# Nanobody substitutions against a cupredoxin domain-containing protein

The target was a cupredoxin domain-containing protein.

Target sequence: MAVAFCGGALVAASPALAEDGPTLTLTVKDHKFDQAQPKAVANKPFTIIVKNLDQTPMEFESKSLRVEKIIKGGAEASFKIRALAPGKYKFEDEFHDKTAKGELVVE

Starting nanobody (VHH), numbered sequentially along the chain: QVQLVESGGGLVQPGGRLRLSCAASGFTFSIFLMQWYRQSPGTERELVAAISGKGHVTDYGDSVKGRFTISRDNAKTTVYLEMNSLKPEDTATYYCSAYGKVGSYWGRGTQVTVSS

The predicted pose of the binder on its target:
Amino acid sequence: MAVAFCGGALVAASPALAEDGPTLTLTVKDHKFDQAQPKAVANKPFTIIVKNLDQTPMEFESKSLRVEKIIKGGAEASFKIRALAPGKYKFEDEFHDKTAKGELVVE
Amino acid sequence: QVQLVESGGGLVQPGGRLRLSCAASGFTFSIFLMQWYRQSPGTERELVAAISGKGHVTDYGDSVKGRFTISRDNAKTTVYLEMNSLKPEDTATYYCSAYGKVGSYWGRGTQVTVSS
């Protein structure tokens, strides 16, 4: 089956390949995010998924993204993010903020 | 010296209610994540509920969501667990736990038994 996704025409009603808001996945292990400067597209809503692979709890927090949530060890959480102006948006794990922090680059 | 002292456990019938308390001392209570865990004999300890230091954010285990409510009073350095609609499966030792940047602490637990 040749599902030509790259550059393809829009498909009305959505199979899994239809226009879906972008999803950014951040993974925490050993109290570190897997991406220090993840990227997102300006002026477009998107979703952040945060996966906590550690056994200790974390608190994903960002004042500029307007998110704050406890994520228990081994769990994940999903955050719908409003359209953002270009810029850098800091985030962290409140309990491990010396190592588990990053900066979303929106451009 | 850090202390976490649970109270309020006991024997209750199915459908009943209990309120657990955990009195804390010896650390800066307001900057710690406070948690309730439970464990039955022969099982792994499981998270029941958690509440952020300022009390604005909570989380619950799937089996207790909608029935249990965690809260805290930072002035009294106490965390609570309101347990409603109790089931035999909720029978366990319930532990208070504090997690923060400098470490974690555990109470000795209080027994909750739900039986006819």
């Amino acid at each position: 089956m040749a599902v030509a996704f790259c550059g393809g025409a829009l498909v009305a009603a959505s199979p899994a390949l239809a226009e879906d808001g972008p999803t950014l996945t951040l993974t925490v292990k050993d109290h570190k995010f897997d991406q220090a400067q993840p990227k997102a597209v300006a002026n477009k809503p998107f979703t952040i998924i945060v996966k906590n692979l550690d056994q200790t709890p974390m608190e994903f927090e960002s004042k500029s993204l307007r998110v704050e949530k406890i994520i228990k060890g081994g769990a994940e959480a999903s955050f719908k993010i409003r359209a953002l102006a270009p810029g850098k948006y800091k985030f962290e794990d409140e309990f491990h903020d010396k190592t588990a922090k990053g900066e979303l680059v929106v451009e | 010296q850090v202390q976490l002292v649970e109270s309020g456990g006991g024997l209750v019938q199915p459908g009943g209610r209990l309120r657990l308390s955990c009195a804390a001392s010896g650390f800066t209570f307001s900057i710690f994540l406070m948690q309730w865990y439970r464990q039955s004999p022969g099982t792994e300890r499981e998270l029941v509920a958690a509440i952020s230091g300022k009390g604005h954010v909570t989380d619950y285990g799937d089996s207790v969501k909608g029935r249990f409510t965690i809260s805290r009073d930072n002035a009294k350095t106490t965390v609570y667990l309101e347990m409603n609609s109790l089931k035999p499966e909720d029978t366990a030792t319930y532990y208070c736990s504090a997690y923060g940047k400098v470490g974690s602490y555990w109470g000795r637990g209080t027994q909750v038994t739900v039986s006819s």

All structures and outcomes here were computed, and none was checked by experiment.

## CDR3 and CDR2 against the target's loops and strands

When it came to Y99L in CDR3, predicted binding to the target got worse. In the starting design, binder Tyr99 rested against target Thr56, Pro57, Phe95 and His96 and hydrogen-bonded to His96. With leucine there, the binder could not be placed reliably on the target. Leucine is hydrophobic but has neither the flat ring nor the hydroxyl, so the site probably needed more than a greasy side chain. The starting design remained the incumbent.

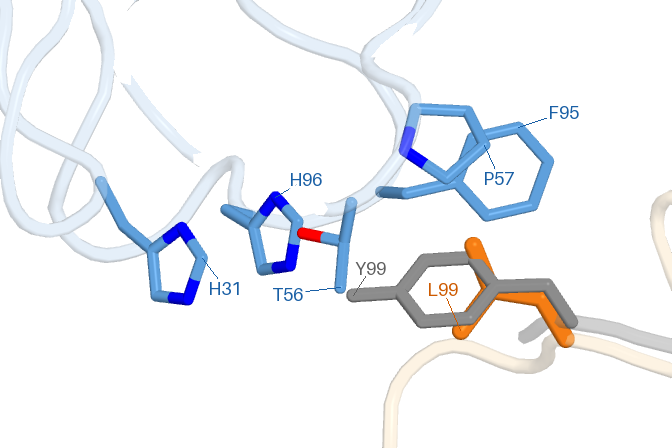
Binder substitution Y99L, with the old side chain in gray, the new one in orange, and target His31, Thr56, Pro57, Phe95 and His96 in blue. Each close-up shows one of several predicted models, with close polar atoms joined by dashes; the text goes by what most predictions agree on, which may be fewer bonds.

For predicted binding, V57L in CDR2 was beneficial. Binder Val57 had lain along the target strand at Glu68, Lys69 and Ile70. Leucine, longer by one carbon, kept Glu68 and Ile70 and reached target Glu59, though it missed Lys69 in this model. Next door, binder His56 came into contact with target Glu68 and hydrogen-bonded to it. The gain may have come from a better seating of this whole stretch of CDR2. The mutant became the incumbent.

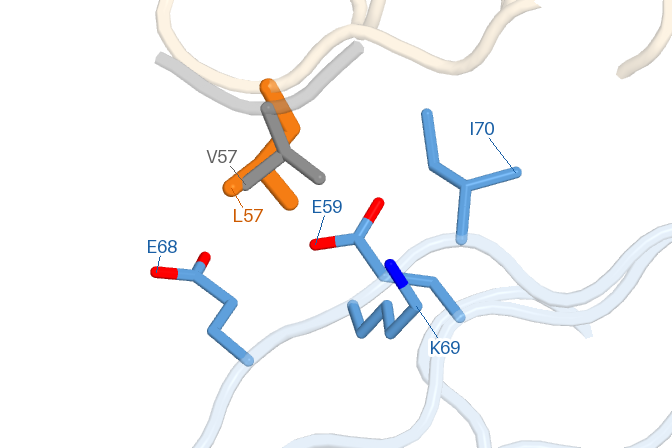
Binder substitution V57L beside target Glu59, Glu68, Lys69 and Ile70.

K101R in CDR3 left the binder's modelled hold on the target about as it was in the incumbent. Binder Lys101 had leaned on target Phe95 and formed a salt bridge with Asp97. Arginine did the same and also engaged target Glu94, through a salt bridge and a hydrogen bond to its backbone. These additions brought no clear benefit, perhaps because polar groups must give up water to pair with each other. Lys101 was retained.

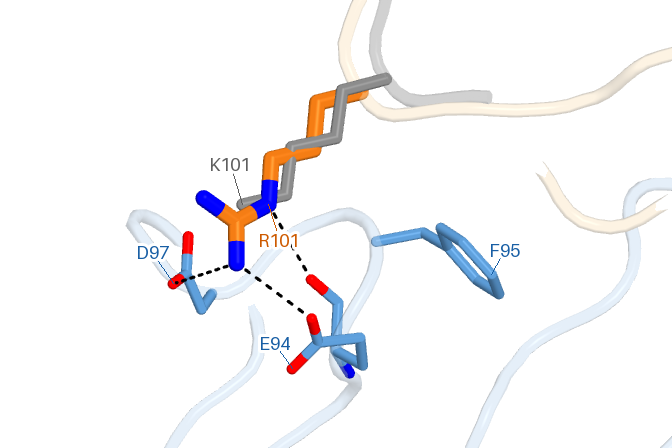
Binder substitution K101R with target Glu94, Phe95 and Asp97.

With Y99W, predicted binding got worse than the incumbent's. Tyrosine's contacts with target Thr56, Pro57, Phe95 and His96 gave way to a complex too uncertain to interpret. Tryptophan is also aromatic, but it is bulkier and holds its hydrogen-bond donor in a different place, which suggested that shape and polar geometry mattered as well as the ring. The substitution was dropped.

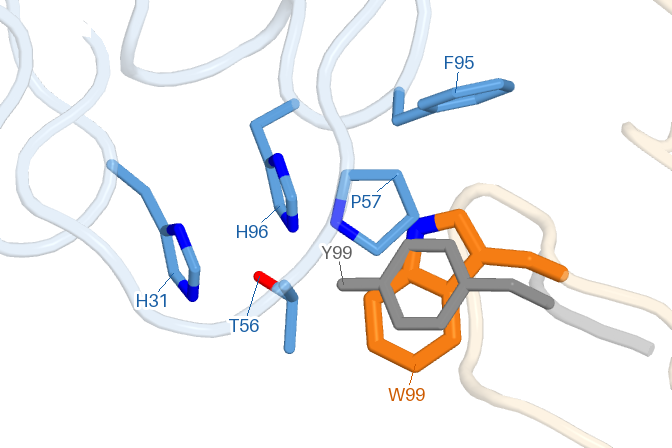
Binder substitution Y99W among target His31, Thr56, Pro57, Phe95 and His96.

For computed binding, D59L in CDR2 proved beneficial. Binder Asp59 had touched target Ile70, and leucine touched both Ile70 and Lys72. A carboxylate is costly to shield from water beside a hydrocarbon side chain, so leucine was probably the more compatible neighbor for Ile70. The new incumbent carried V57L and D59L.

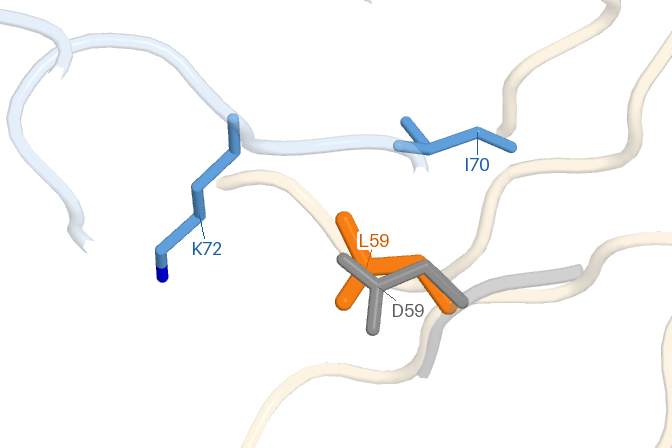
Binder substitution D59L next to target Ile70 and Lys72.

## CDR1 and CDR2 around target Pro57 and Ile70

Q35D in CDR1 left the predicted hold on the target far looser than the incumbent's. Binder Gln35 had only grazed target Pro57, yet the aspartate mutant had no dependable bound arrangement. So light a contact did not explain the size of the loss. One possibility was that the position was partly enclosed and tolerated an unpaired charge poorly. The mutant was set aside.

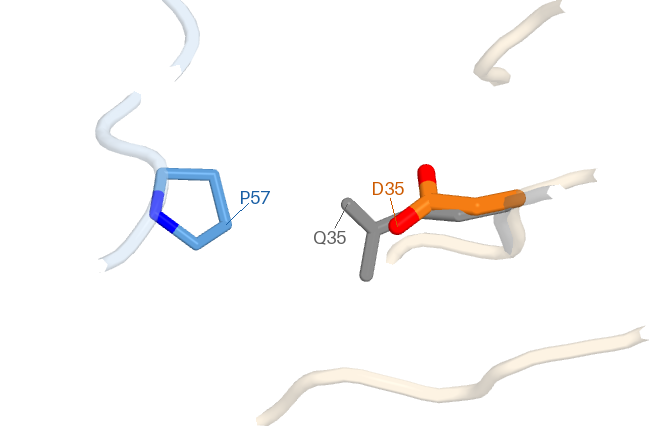
Binder substitution Q35D near target Pro57.

As for T58L in CDR2, predicted binding stayed about where it was. Neither threonine nor leucine kept up any contact with the target. Neighboring side chains in an extended chain tend to point opposite ways, so binder position 58 probably faced away while 57 and 59 faced the target. The incumbent kept Thr58.

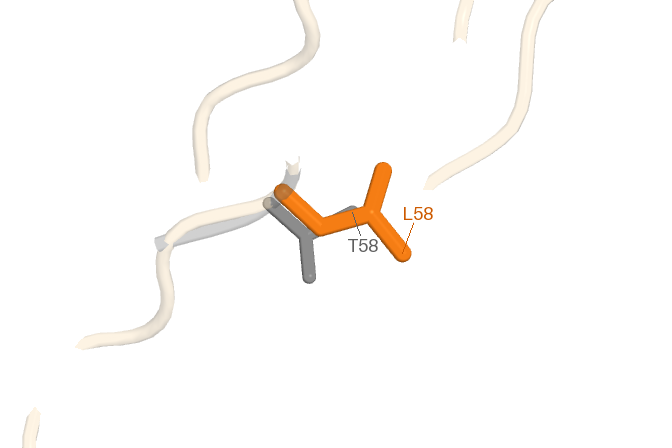
Binder substitution T58L, with no target residue near enough to be drawn.

For modelled binding, L57F in CDR2 was very harmful. In the incumbent, binder Leu57 fitted against target Glu59, Glu68 and Ile70, with Lys69 back in contact. The phenylalanine mutant could not be positioned with any certainty. Its broad, rigid ring may have been too large for a space that suited a branched aliphatic chain. Leu57 stayed.

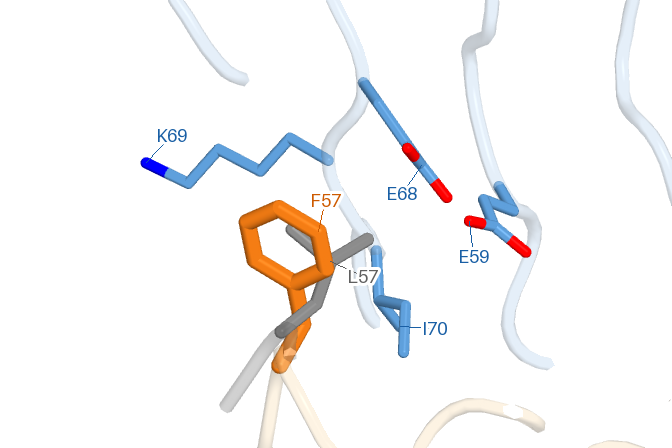
Binder substitution L57F with target Glu59, Glu68, Lys69 and Ile70.

L33M in CDR1 loosened the binder's expected hold relative to the incumbent. Binder Leu33 had nestled among target Pro57, Ile70 and Phe95, and methionine met the same hydrophobic residues, so the contacts did not account for the decline. Methionine's flexible, unbranched chain may have filled the patch less snugly or lost more freedom on binding. Leu33 was kept.

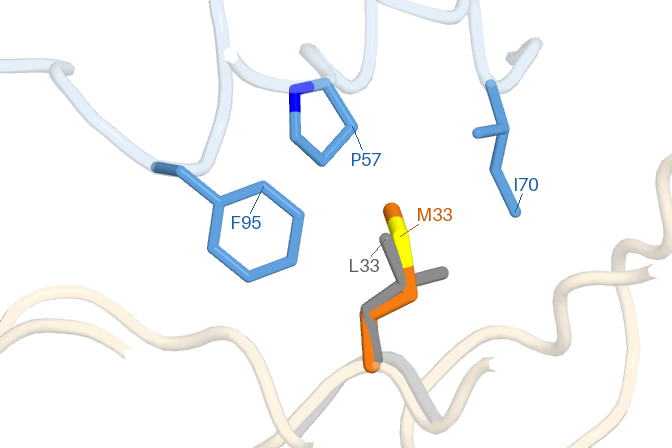
Binder substitution L33M among target Pro57, Ile70 and Phe95.

When it came to Q35L in CDR1, predicted binding got better. Leucine, like glutamine, only brushed target Pro57, and elsewhere binder Tyr99 lost its close packing against target His96 while keeping the hydrogen bond. Nothing in these contacts explained the gain. Together with the aspartate result, it suggested a sheltered position that preferred a nonpolar residue, perhaps to support nearby binder side chains. Q35L joined V57L and D59L in the incumbent.

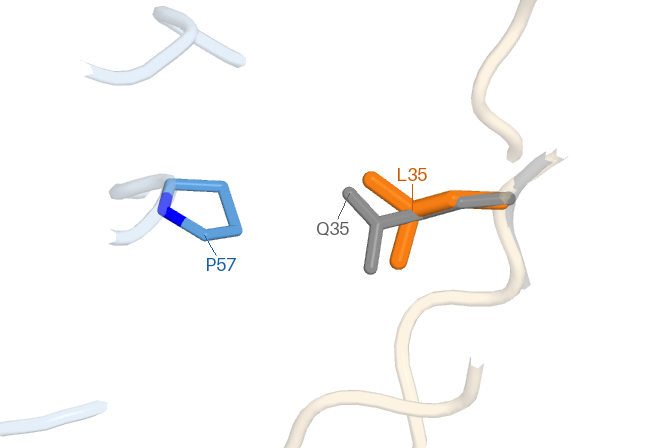
Binder substitution Q35L near target Pro57.

For predicted binding, L57Y was severely harmful. Binder Leu57 had contacted target Glu59, Glu68, Lys69 and Ile70, whereas the tyrosine mutant yielded no trustworthy complex. A hydroxyl could in principle pair with the nearby glutamates, but tyrosine fared much as phenylalanine had, pointing to ring bulk as the likely problem. The incumbent was unchanged.

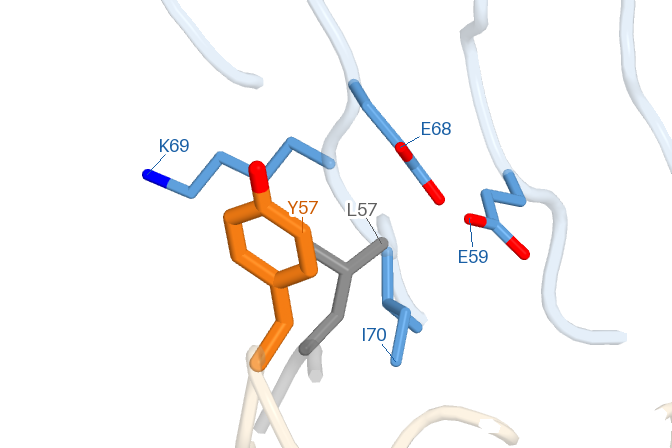
Binder substitution L57Y beside target Glu59, Glu68, Lys69 and Ile70.

## The target's Phe95 loop and Ile70 strand

Y99G in CDR3 left the computed hold far looser than the incumbent's. Binder Tyr99 by then hydrogen-bonded to target Thr56 and His96 and lay against Thr56, Pro57 and Phe95. Glycine removed the side chain altogether, and the binder's placement became unreliable. The emptied space and a more flexible backbone could both have contributed. Tyr99 was retained.

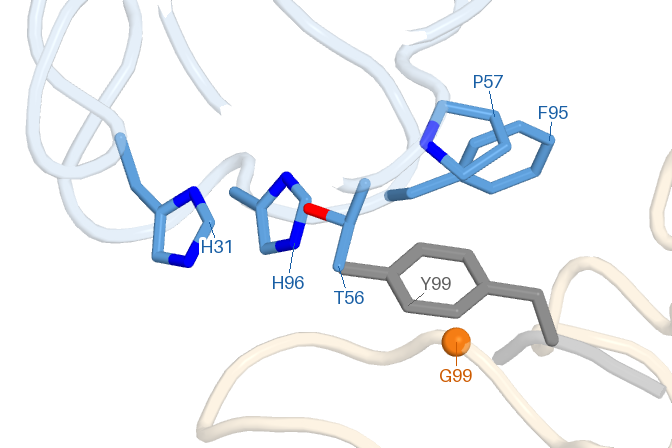
Binder substitution Y99G with target His31, Thr56, Pro57, Phe95 and His96.

With L59D, which restored the starting residue in CDR2, predicted binding got much worse. In this incumbent binder Leu59 touched only target Ile70, as did the aspartate that replaced it. Elsewhere, binder Tyr99 regained its packing against target His96 but lost its hydrogen bond to Thr56. Since leucine was favored even without its earlier contact with target Lys72, its advantage probably lay in offering Ile70 a nonpolar surface. Leu59 stayed.

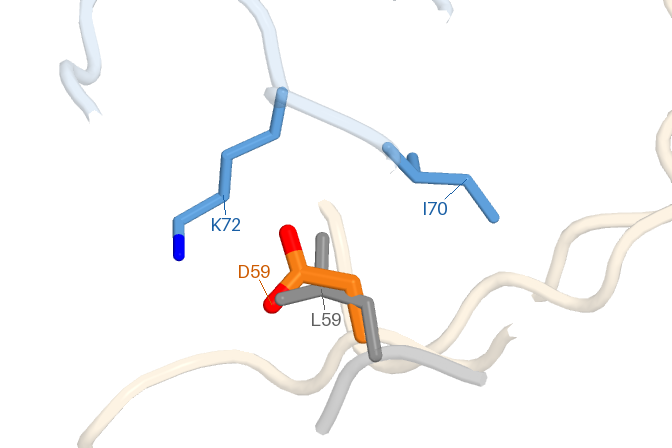
Binder substitution L59D next to target Ile70 and Lys72.

For expected binding, K101V in CDR3 was harmful. Valine preserved the contact with target Phe95 but could not replace lysine's salt bridge to Asp97. Hydrophobic contact alone seemed insufficient beside this acidic loop, and the mutant was not carried forward.

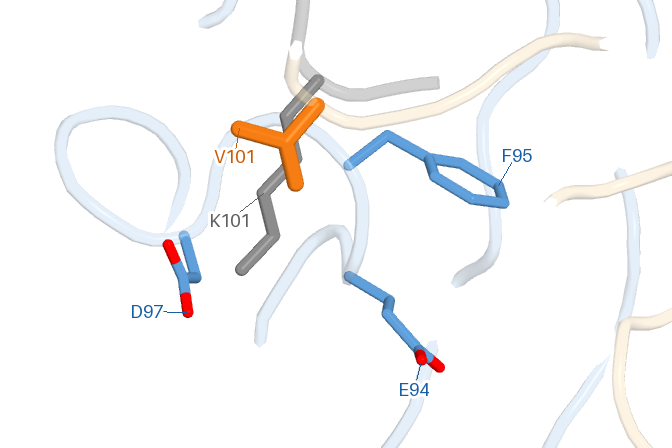
Binder substitution K101V with target Glu94, Phe95 and Asp97.

K101Q left the predicted hold on the target looser than the incumbent's. Glutamine still lay against target Phe95 and gained a hydrogen bond to the backbone of Glu94, but the salt bridge to Asp97 was gone. Both neutral replacements had lost ground while arginine had held level, so positive charge was the likeliest requirement. The incumbent kept Lys101.

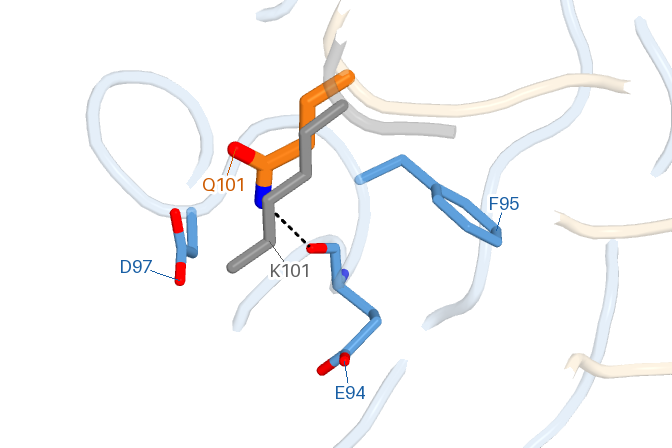
Binder substitution K101Q beside target Glu94, Phe95 and Asp97.

As for I31V in CDR1, modelled binding stayed roughly where it was. Binder Ile31 and the smaller valine each only skimmed target Phe95, so trimming a carbon probably cost little. Binder Ala50 picked up a contact with target Ile70, to no evident benefit. The substitution was not adopted.

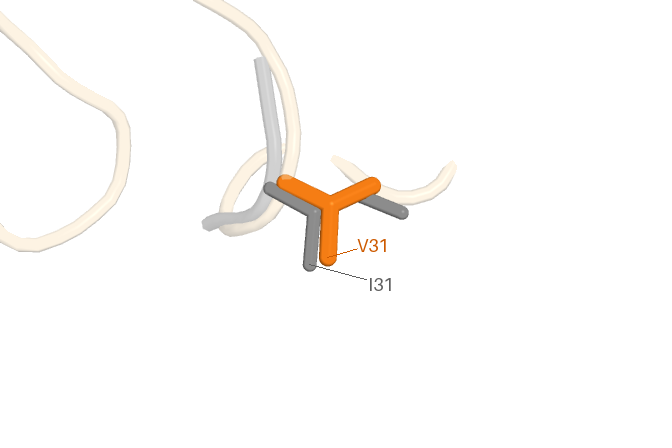
Binder substitution I31V, with no target residue close enough to appear.

## The whole interface

The best design overall carried Q35L, V57L and D59L. It was predicted to bind far better than the starting nanobody, and its interface was modelled with moderate confidence.

Final sequence: QVQLVESGGGLVQPGGRLRLSCAASGFTFSIFLMLWYRQSPGTERELVAAISGKGHLTLYGDSVKGRFTISRDNAKTTVYLEMNSLKPEDTATYYCSAYGKVGSYWGRGTQVTVSS

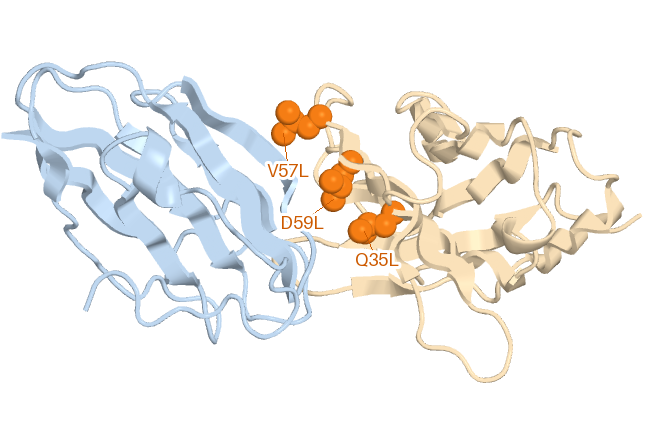
The whole final complex, with the target in pale blue, the binder in pale orange, and the side chains changed by Q35L, V57L and D59L as orange spheres.

The predictions favored a binder that met the target's Pro57, Ile70 and Phe95 surface with medium-sized aliphatic side chains. Binder Leu33 spanned that patch and did better than methionine, while Leu57 and Leu59 both met target Ile70. At binder position 57, leucine outdid the shorter valine and far outdid the aromatic rings. It was also preferred at binder position 35, despite little direct contact. Binder Leu47 against target Lys72, and binder His56 hydrogen-bonded to target Glu68, completed this side of the interface, though neither was varied.

At the target's loops, the predictions favored tyrosine at binder position 99, where it combined ring packing with hydrogen bonds to target Thr56 and His96. They also favored a long, positively charged side chain at binder position 101, either lysine or arginine, to lie against target Phe95 and pair with Asp97. The substitutions tried at binder positions 31 and 58 made little difference. The binder choices to avoid, as modelled, were aspartate at 35 or 59, phenylalanine or tyrosine at 57, methionine at 33, a neutral residue at 101, and leucine, tryptophan or glycine in place of Tyr99.